# A nanobody interface on an ArsR-type helix-turn-helix protein

The target was an HTH ArsR-type domain-containing protein, or possibly one domain of it, with this sequence: MKNFDYHQLNDIIHSRIRLAIISVLVAVDEAEFNFLKEKVKTTDGNLSVHLRKLDEAEYIDVKKEFIGRKPVSTYRLTKKGRKAFEVYVENLEKLIKGK

The starting binder was a 124-residue nanobody: EVQLLESGGGEVQPGGSLRLSCAASGFIFRLYRMSWYRQAPGKQREWVSTIRANGNTFYAESVKGRFTISRDNAKNTLYLQMSSLRAEDTAVYYCARYTGDGPVDLPDLENYVWGQGTLVTVKP

Co-folded model of the target and the binder:
């Protein structure tokens, strides 16, 4: 019987909110702050905290620009973040399938 | 190791149809945006179509209504159904996986992993 060590699950990714953020970005490639807030169904403050944690881990990038005179922040997964998520999925599948 | 292996190319008459396939391995296919590009002799590689992980599809204006991109995540395979083929569709067709960490930009060729290509020839 293979034993799975839960410490192998990436702590940055293993979070309800951060997993939801990453899943949205995988699905749509990039998203604005309000789109993420709507899809994740959370508050501005909570979303900001978790986006910062992902940014500090270098798992996402932010592009800040103006559309007209409005500042707009657009988020996307980095190569590092996408790979880390893929590894997380592999590890979770091992846990579920008993491998 | 990431591998993309195209097949299904060949010679066809104008107005004909072909279905290209791209077998993917070495990564979790369903998590990635996938694209088709093509390159005619002496020309730059140009975008044809993209399918996102969520299944949303996008097409170059020159192929809209004639080409259909699809994916089978259970078989790790990307498809391009080409119909109403024209002489200008003659090219080597490439399967591509996006791996970039900057802005999502369809012409950003450096942020793709490429297959070897499959030749489509539409006879004059």
């Amino acid at each position: 019987m293979k034993n799975f060590d839960y410490h192998q699950l990436n702590d940055i990714i293993h979070s309800r909110i951060r997993l939801a953020i990453i899943s949205v970005l995988v699905a749509v490639d990039e998203a604005e702050f309000n789109f993420l807030k709507e899809k994740v169904k959370t508050t501005d403050g909570n979303l900001s905290v978790h986006l910062r944690k992902l940014d500090e881990a270098e798992y996402i990038d932010v592009k800040k620009e103006f559309i007209g005179r409005k500042p707009v922040s657009t988020y996307r997964l980095t190569k590092k973040g996408r790979k880390a998520f893929e590894v997380y999925v592999e590890n979770l599948e091992k846990l579920i399938k008993g491998k | 190791e990431v591998q993309l292996l195209e097949s299904g190319g060949g010679e066809v008459q104008p107005g004909g149809s072909l279905r290209l396939s791209c077998a993917a391995s070495g990564f979790i296919f369903r998590l990635y945006r996938m694209s088709w590009y093509r390159q005619a002799p002496g020309k730059q590689r140009e975008w044809v179509s993209t399918i996102r992980a969520n299944g949303n599809t996008f097409y170059a204006e020159s192929v809209k209504g004639r080409f259909t991109i699809s994916r089978d995540n259970a078989k790790n395979t990307l498809y391009l159904q080409m119909s109403s083929l024209r002489a200008e569709d003659t090219a080597v067709y490439y399967c591509a996986r996006y791996t970039g960490d900057g802005p999502v930009d369809l012409p950003d060729l450096e942020n793709y992993v490429w297959g070897q290509g499959t030749l489509v020839t539409v006879k004059p």

The site comprised target helical residues V26 and A27, the adjoining V28 and D29, strand residues R76 and L77, and a helical stretch from K79 to E93. Numbering runs sequentially along each chain and follows no antibody scheme. All structures and binding outcomes were model predictions, and experiments might show otherwise.

In the starting model, the binder's CDR1 loop lay mainly along target R82 to E93, CDR2 met V26 to D29, and CDR3 reached T78 and K79. Each round compared a variant with the incumbent, the best design up to that point.

## CDR3 beside the target strand

Owing to the replacement D101S in round 1, the modelled complex strengthened. The binder's aspartate had rested against target T78 and K79, whereas the serine lay against target R76 and formed a backbone hydrogen bond to it. A small, uncharged side chain may have let the loop settle closer to the strand. D101S was carried forward.

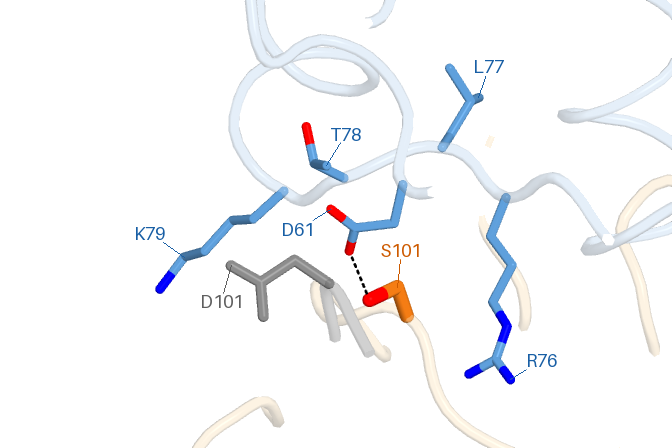
D101S beside target D61, R76, L77, T78 and K79, with the old side chain gray, the new one orange and target residues blue. Only one of the repeated predictions is pictured each time, with dashes for its possible hydrogen bonds; only those that persist from model to model count as bonds in the text.

## CDR1, CDR2 and the acidic surfaces

Round 2 combined I28D and R33H, giving what was predicted to be a far worse binder. Binder I28 had packed against target E86 and V89 and made a backbone hydrogen bond to E86, while binder R33 had formed a salt bridge with target D29. The variant could not be placed reliably. Aspartate may have been repelled by E86, and a mostly neutral histidine would substitute poorly for arginine, but the two effects were not separated.

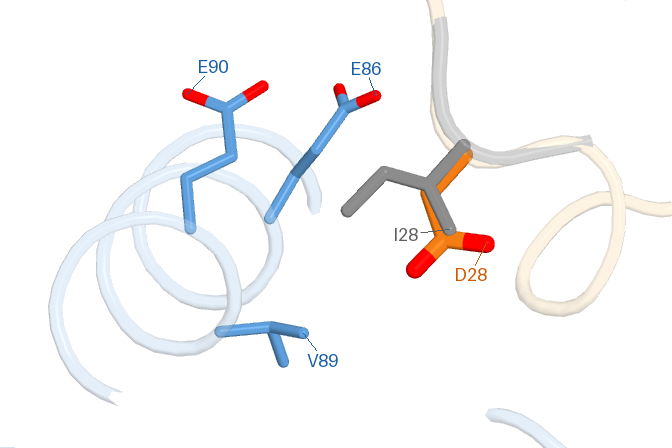
I28D laid onto the earlier design's pose, with target E86, V89 and E90.

The predicted interface after R52Y, in round 3, was far less stable. The binder's arginine had contacted target V28 and D29, hydrogen-bonding to the backbone of the first and forming a salt bridge with the second. No dependable pose emerged with tyrosine, which suggested that a ring and hydroxyl could not stand in for a positive charge beside D29.

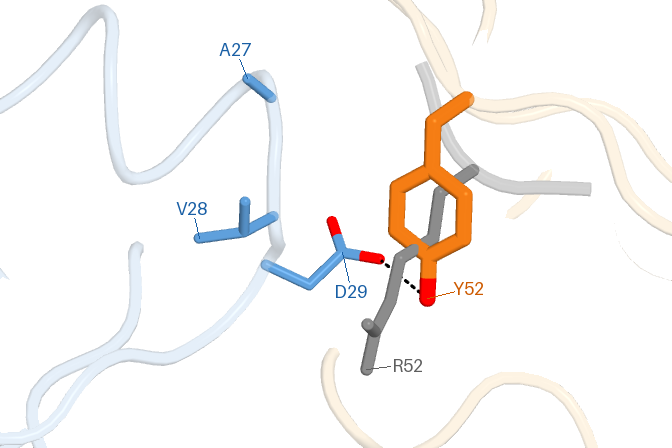
R52Y with target A27, V28 and D29.

With I28H and T99Y together in round 4, modelled binding was far looser than the incumbent's. Binder I28 had lain against target E86 and V89, and binder T99 against target K79, but the variant had no trustworthy placement. Either ring might have fitted poorly where a branched side chain had been, and neither replacement could be blamed alone.

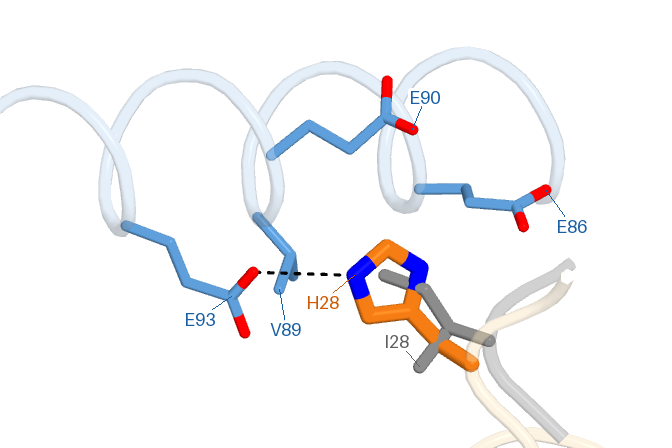
I28H with target E86, V89, E90 and E93.

## The CDR3 flank and the helix face

For P103V in round 5, predicted binding was lower. The binder's proline had made no persistent target contact, and valine only grazed target E30, yet binder S101 lost its backbone hydrogen bond to target R76. Because proline restricts the backbone, it may have held the loop in a shape that served its neighbour.

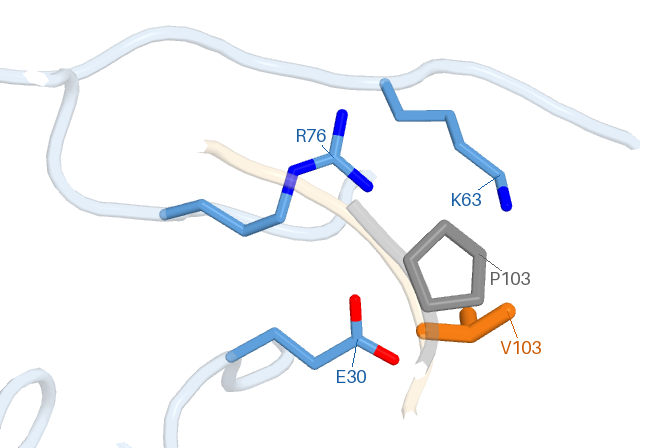
P103V with target E30, K63 and R76.

In round 6, L31D and S101R sharply reduced computed binding. Binder L31 had packed against target F85 and E86, with a backbone hydrogen bond to R82, while binder S101 had engaged target R76. The model found no convincing pose for the variant. Burying a carboxylate against phenylalanine and glutamate would probably be costly, and arginine might have been crowded or repelled near R76, though the pairing left the cause open.

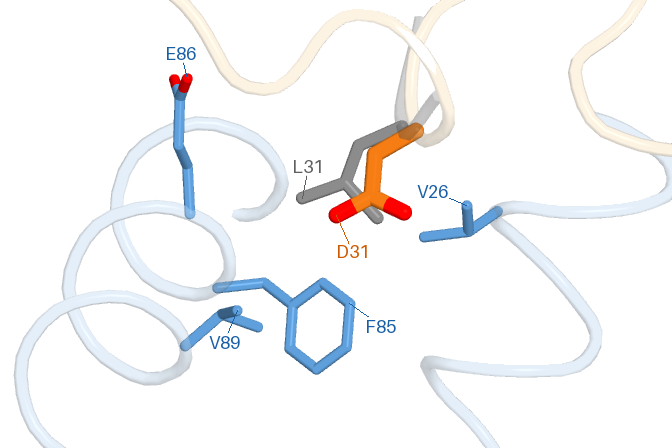
L31D laid onto the earlier design's pose, with target V26, F85, E86 and V89.

Owing to Y32F in round 7, the predicted complex weakened greatly. Binder Y32 had lain against target R82 and E86 and hydrogen-bonded to E86. Phenylalanine lacks only the hydroxyl, yet no reliable pose remained. This pointed to the bond between hydroxyl and carboxylate as an anchor for CDR1.

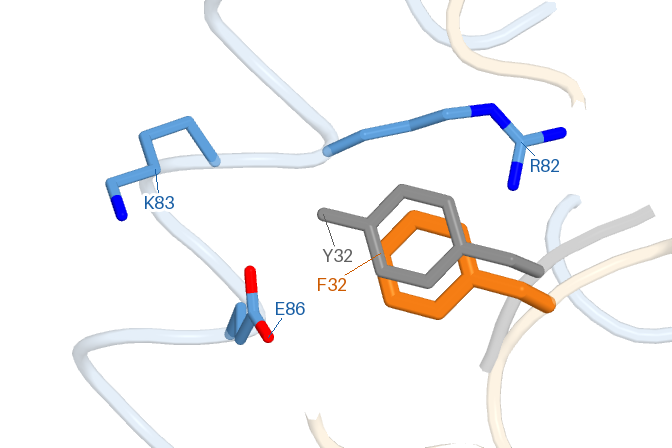
Y32F with target R82, K83 and E86.

## CDR2 against the target backbone

Round 8 introduced N54G, which yielded a better binder in the prediction. The binder's asparagine had touched target A27 and hydrogen-bonded to its backbone through both side chain and main chain. Glycine kept only the bond between the backbones, so the contacts alone did not explain the gain. Its conformational freedom may have eased strain in the loop. N54G joined D101S in the incumbent.

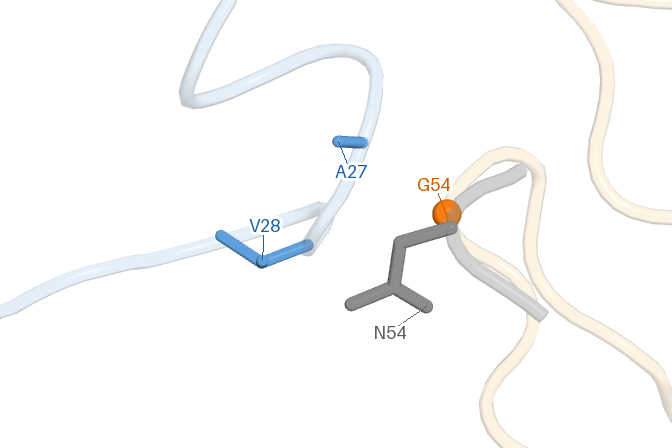
N54G with target A27 and V28.

## CDR3 and CDR1 along the charged helix

After T99D and V104I in round 9, the modelled interface was about as stable as before. Threonine and aspartate at binder position 99 both merely brushed target K79, and neither residue at binder position 104 made a lasting contact. Both positions appeared peripheral in this design, and the incumbent stayed.

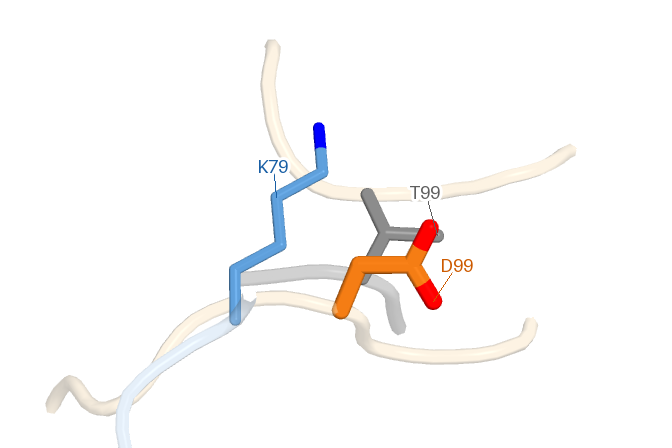
T99D with target K79.

Round 10 tested T99D alone, and predicted binding was essentially indistinguishable from the incumbent's. The aspartate now rested more fully against target K79, but no salt bridge appeared. Bringing opposite charges together gave no evident benefit, perhaps because both remained well solvated, and the replacement was not kept.

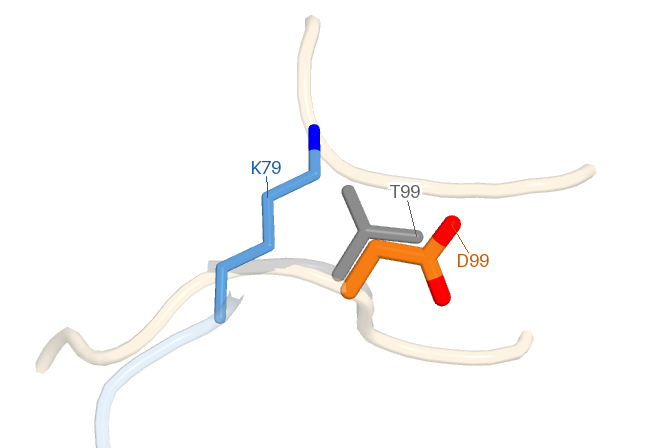
T99D beside target K79.

For Y32E in round 11, computed binding was far lower. The tyrosine's packing against target R82 and E86, and its hydrogen bond to E86, gave way to a complex with no dependable arrangement. Glutamate might in principle have paired with R82, but it removed the ring and probably set a negative charge where E86 had accepted a hydrogen bond.

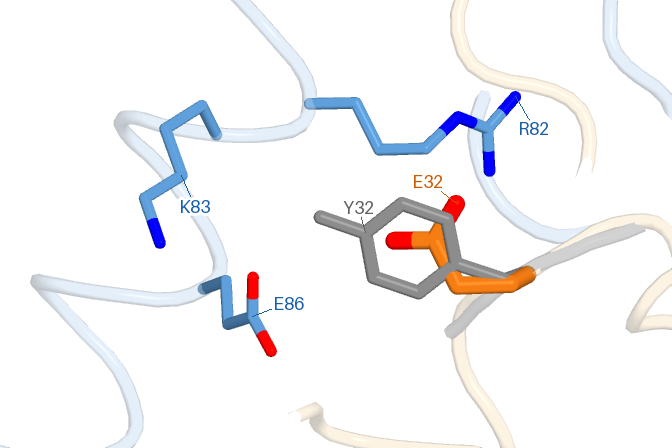
Y32E laid onto the earlier design's pose, with target R82, K83 and E86.

In round 12, N111G and Y112L boosted predicted binding. Neither original binder residue had held a steady target contact; afterwards glycine only skimmed target K79, and leucine still made none. The main changes lay elsewhere in CDR3. Binder T99 gained packing against target R82 and K83 and a backbone hydrogen bond to R82, while binder S101 lost its backbone bond to target R76. The pair seemed to have reseated the loop against the helix, although neither could be credited separately. Both entered the incumbent.

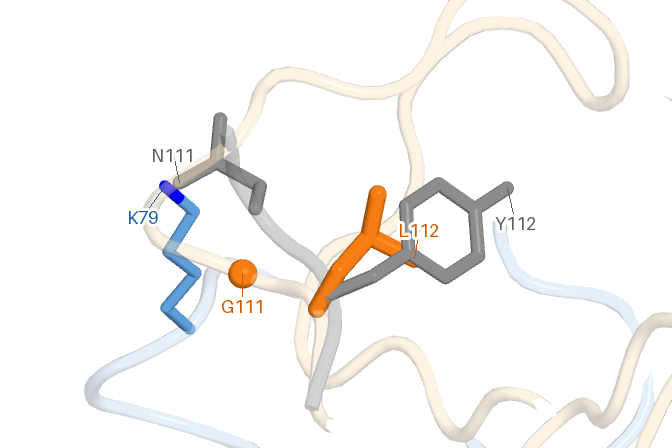
N111G and Y112L with target K79.

Owing to T99N in round 13, the modelled complex weakened. The binder's threonine had by now been contacting target K79, R82 and K83, with its backbone bonded to R82, and asparagine retained only the K79 contact. Threonine's branched shape may have suited the reseated loop. The neutral results for T99D predated these contacts, so tolerance at this position plausibly depended on the rest of CDR3.

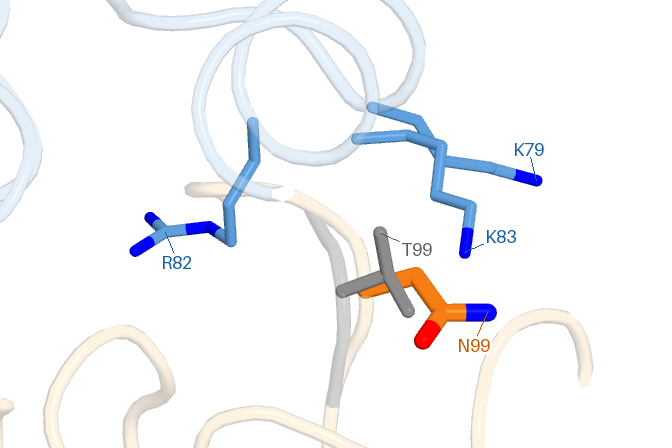
T99N with target K79, R82 and K83.

Round 14 made the replacement Y32T, and the result was expected to be a far worse binder. No credible pose was found. Threonine retained a hydroxyl but was probably too short to reach target E86 or to cover target R82 as the ring had. Together with Y32F and Y32E, this implied that the position needed both the ring and the donor at its tip.

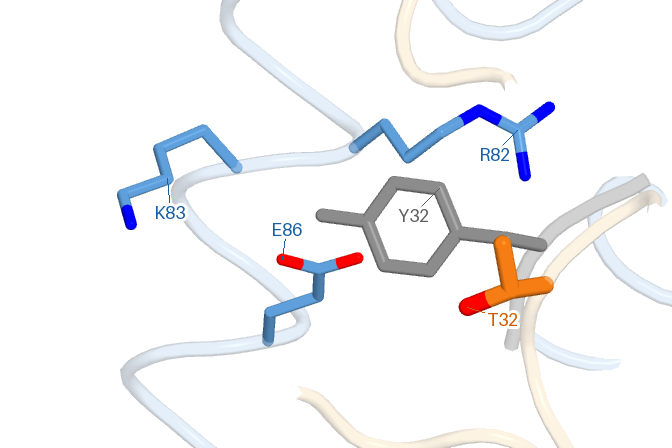
Y32T with target R82, K83 and E86.

The interface after R30Q, in round 15, was predicted to be about as stable as before. Binder R30 had formed a salt bridge with target E93, whereas glutamine made no sustained contact. That bridge, at the end of the site, apparently contributed little, as is common for ion pairs exposed to water. The incumbent kept its arginine.

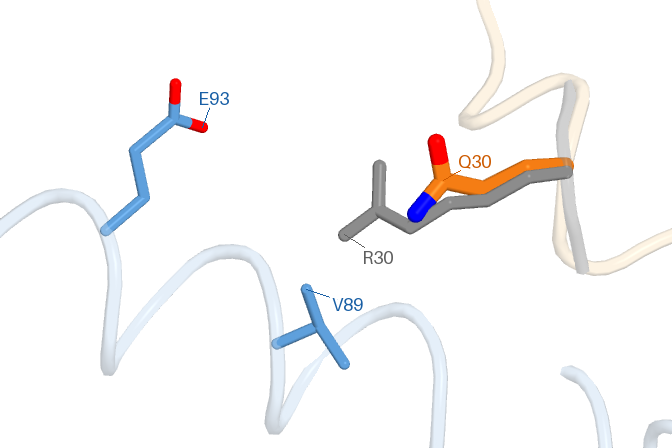
R30Q with target V89 and E93.

## The surroundings of target D29

With I28T and R52F in round 16, computed binding was far looser than the incumbent's. At binder position 28, threonine kept the backbone bond to target E86 and added hydrogen bonds to E86 and E90, but lost packing against V89 and E90. At binder position 52, phenylalanine still lay against target V28 and D29, without the salt bridge. Elsewhere, binder L31 gained contact with target V89, and binder T99 ceased packing against target R82. The added bonds apparently did not make up for the lost charge pairing and packing, though each replacement's share was unknown.

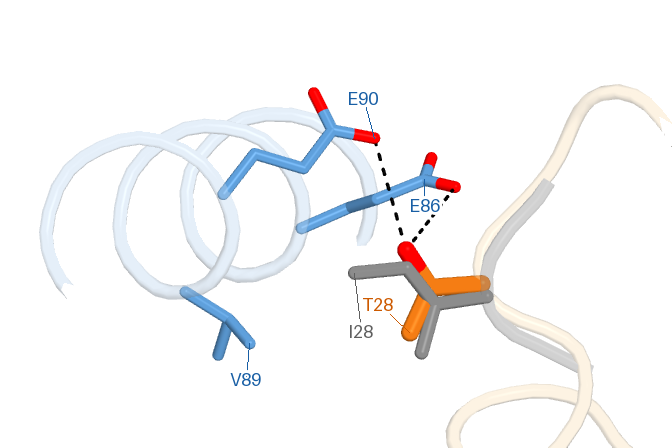
I28T with target E86, V89 and E90.

For S101I in round 17, predicted binding was much lower. In the incumbent, the serine sat against target D29 and R76 and hydrogen-bonded to R82 and the backbone of L77. Isoleucine touched target R76 and T78 but made neither bond, and binder T99 lost its hold on target R82 and K83. A bulky nonpolar group in this polar niche probably displaced the neighbouring part of the loop.

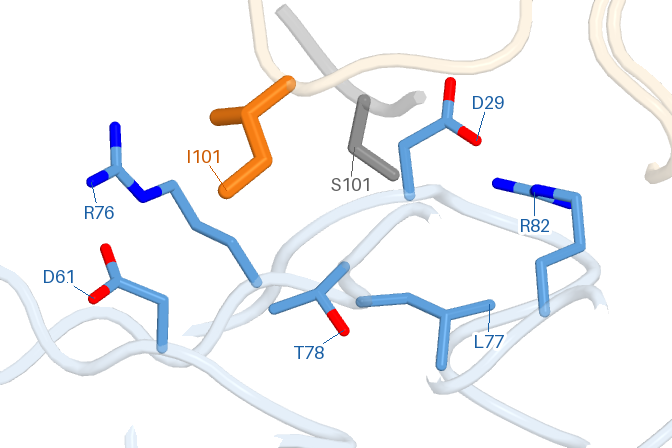
S101I with target D29, D61, R76, L77, T78 and R82.

In round 18, R52K and G111Q did not appreciably alter modelled binding. Lysine gave up arginine's contact with target V28 but preserved the salt bridge to target D29, and glutamine leaned on target K79 more than glycine had. Set beside the aromatic replacements, this suggested that charge mattered most at binder position 52, although compensation by the glutamine could not be excluded. Neither replacement was adopted.

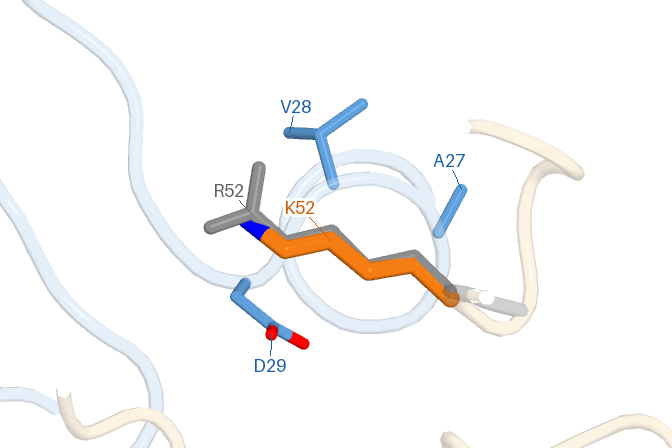
R52K with target A27, V28 and D29.

## The interface as a whole

The best design overall was the incumbent from round 12, carrying D101S, N54G, N111G and Y112L. It was predicted to bind far better than the starting nanobody, with a confidently modelled interface.

Its sequence was: EVQLLESGGGEVQPGGSLRLSCAASGFIFRLYRMSWYRQAPGKQREWVSTIRAGGNTFYAESVKGRFTISRDNAKNTLYLQMSSLRAEDTAVYYCARYTGSGPVDLPDLEGLVWGQGTLVTVKP

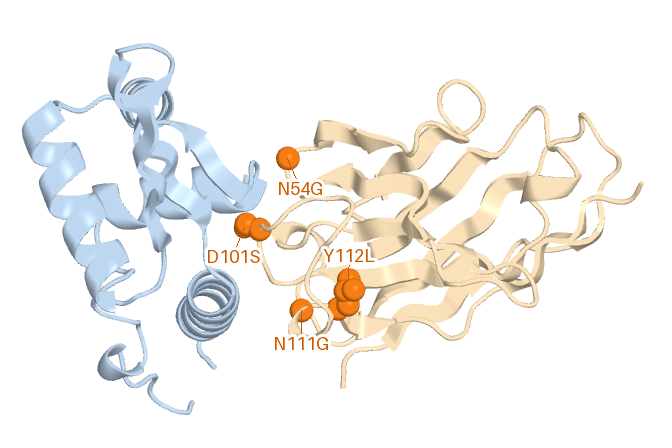
The whole final complex, with the target pale blue, the binder pale orange and side chains that differ from the start shown as orange spheres.

Along the target helix, the predictions favored tyrosine at binder position 32, lying against target R82 and bonded to E86. They were also consistent with keeping hydrophobic side chains at binder positions 28 and 31, against target V89, F85 and V26, although these were changed only in pairs. Target D29 was best met by a positive residue at binder position 52 and, less certainly, at 33. Glycine was preferred to asparagine at binder position 54, where the backbone bonded to target A27.

In CDR3, the predictions favored a small polar serine at 101, threonine at 99, proline at 103, and glycine with leucine at 111 and 112. In that arrangement, binder T99, G100 and S101 all hydrogen-bonded to target R82, and binder D108 paired with target K79. The binder changes to avoid were loss of the ring or hydroxyl at 32, aromatic residues at 52, bulk at 101, loss of the proline at 103 and probably acidic residues in CDR1 facing target E86. The outlying salt bridge from binder R30, by contrast, appeared dispensable.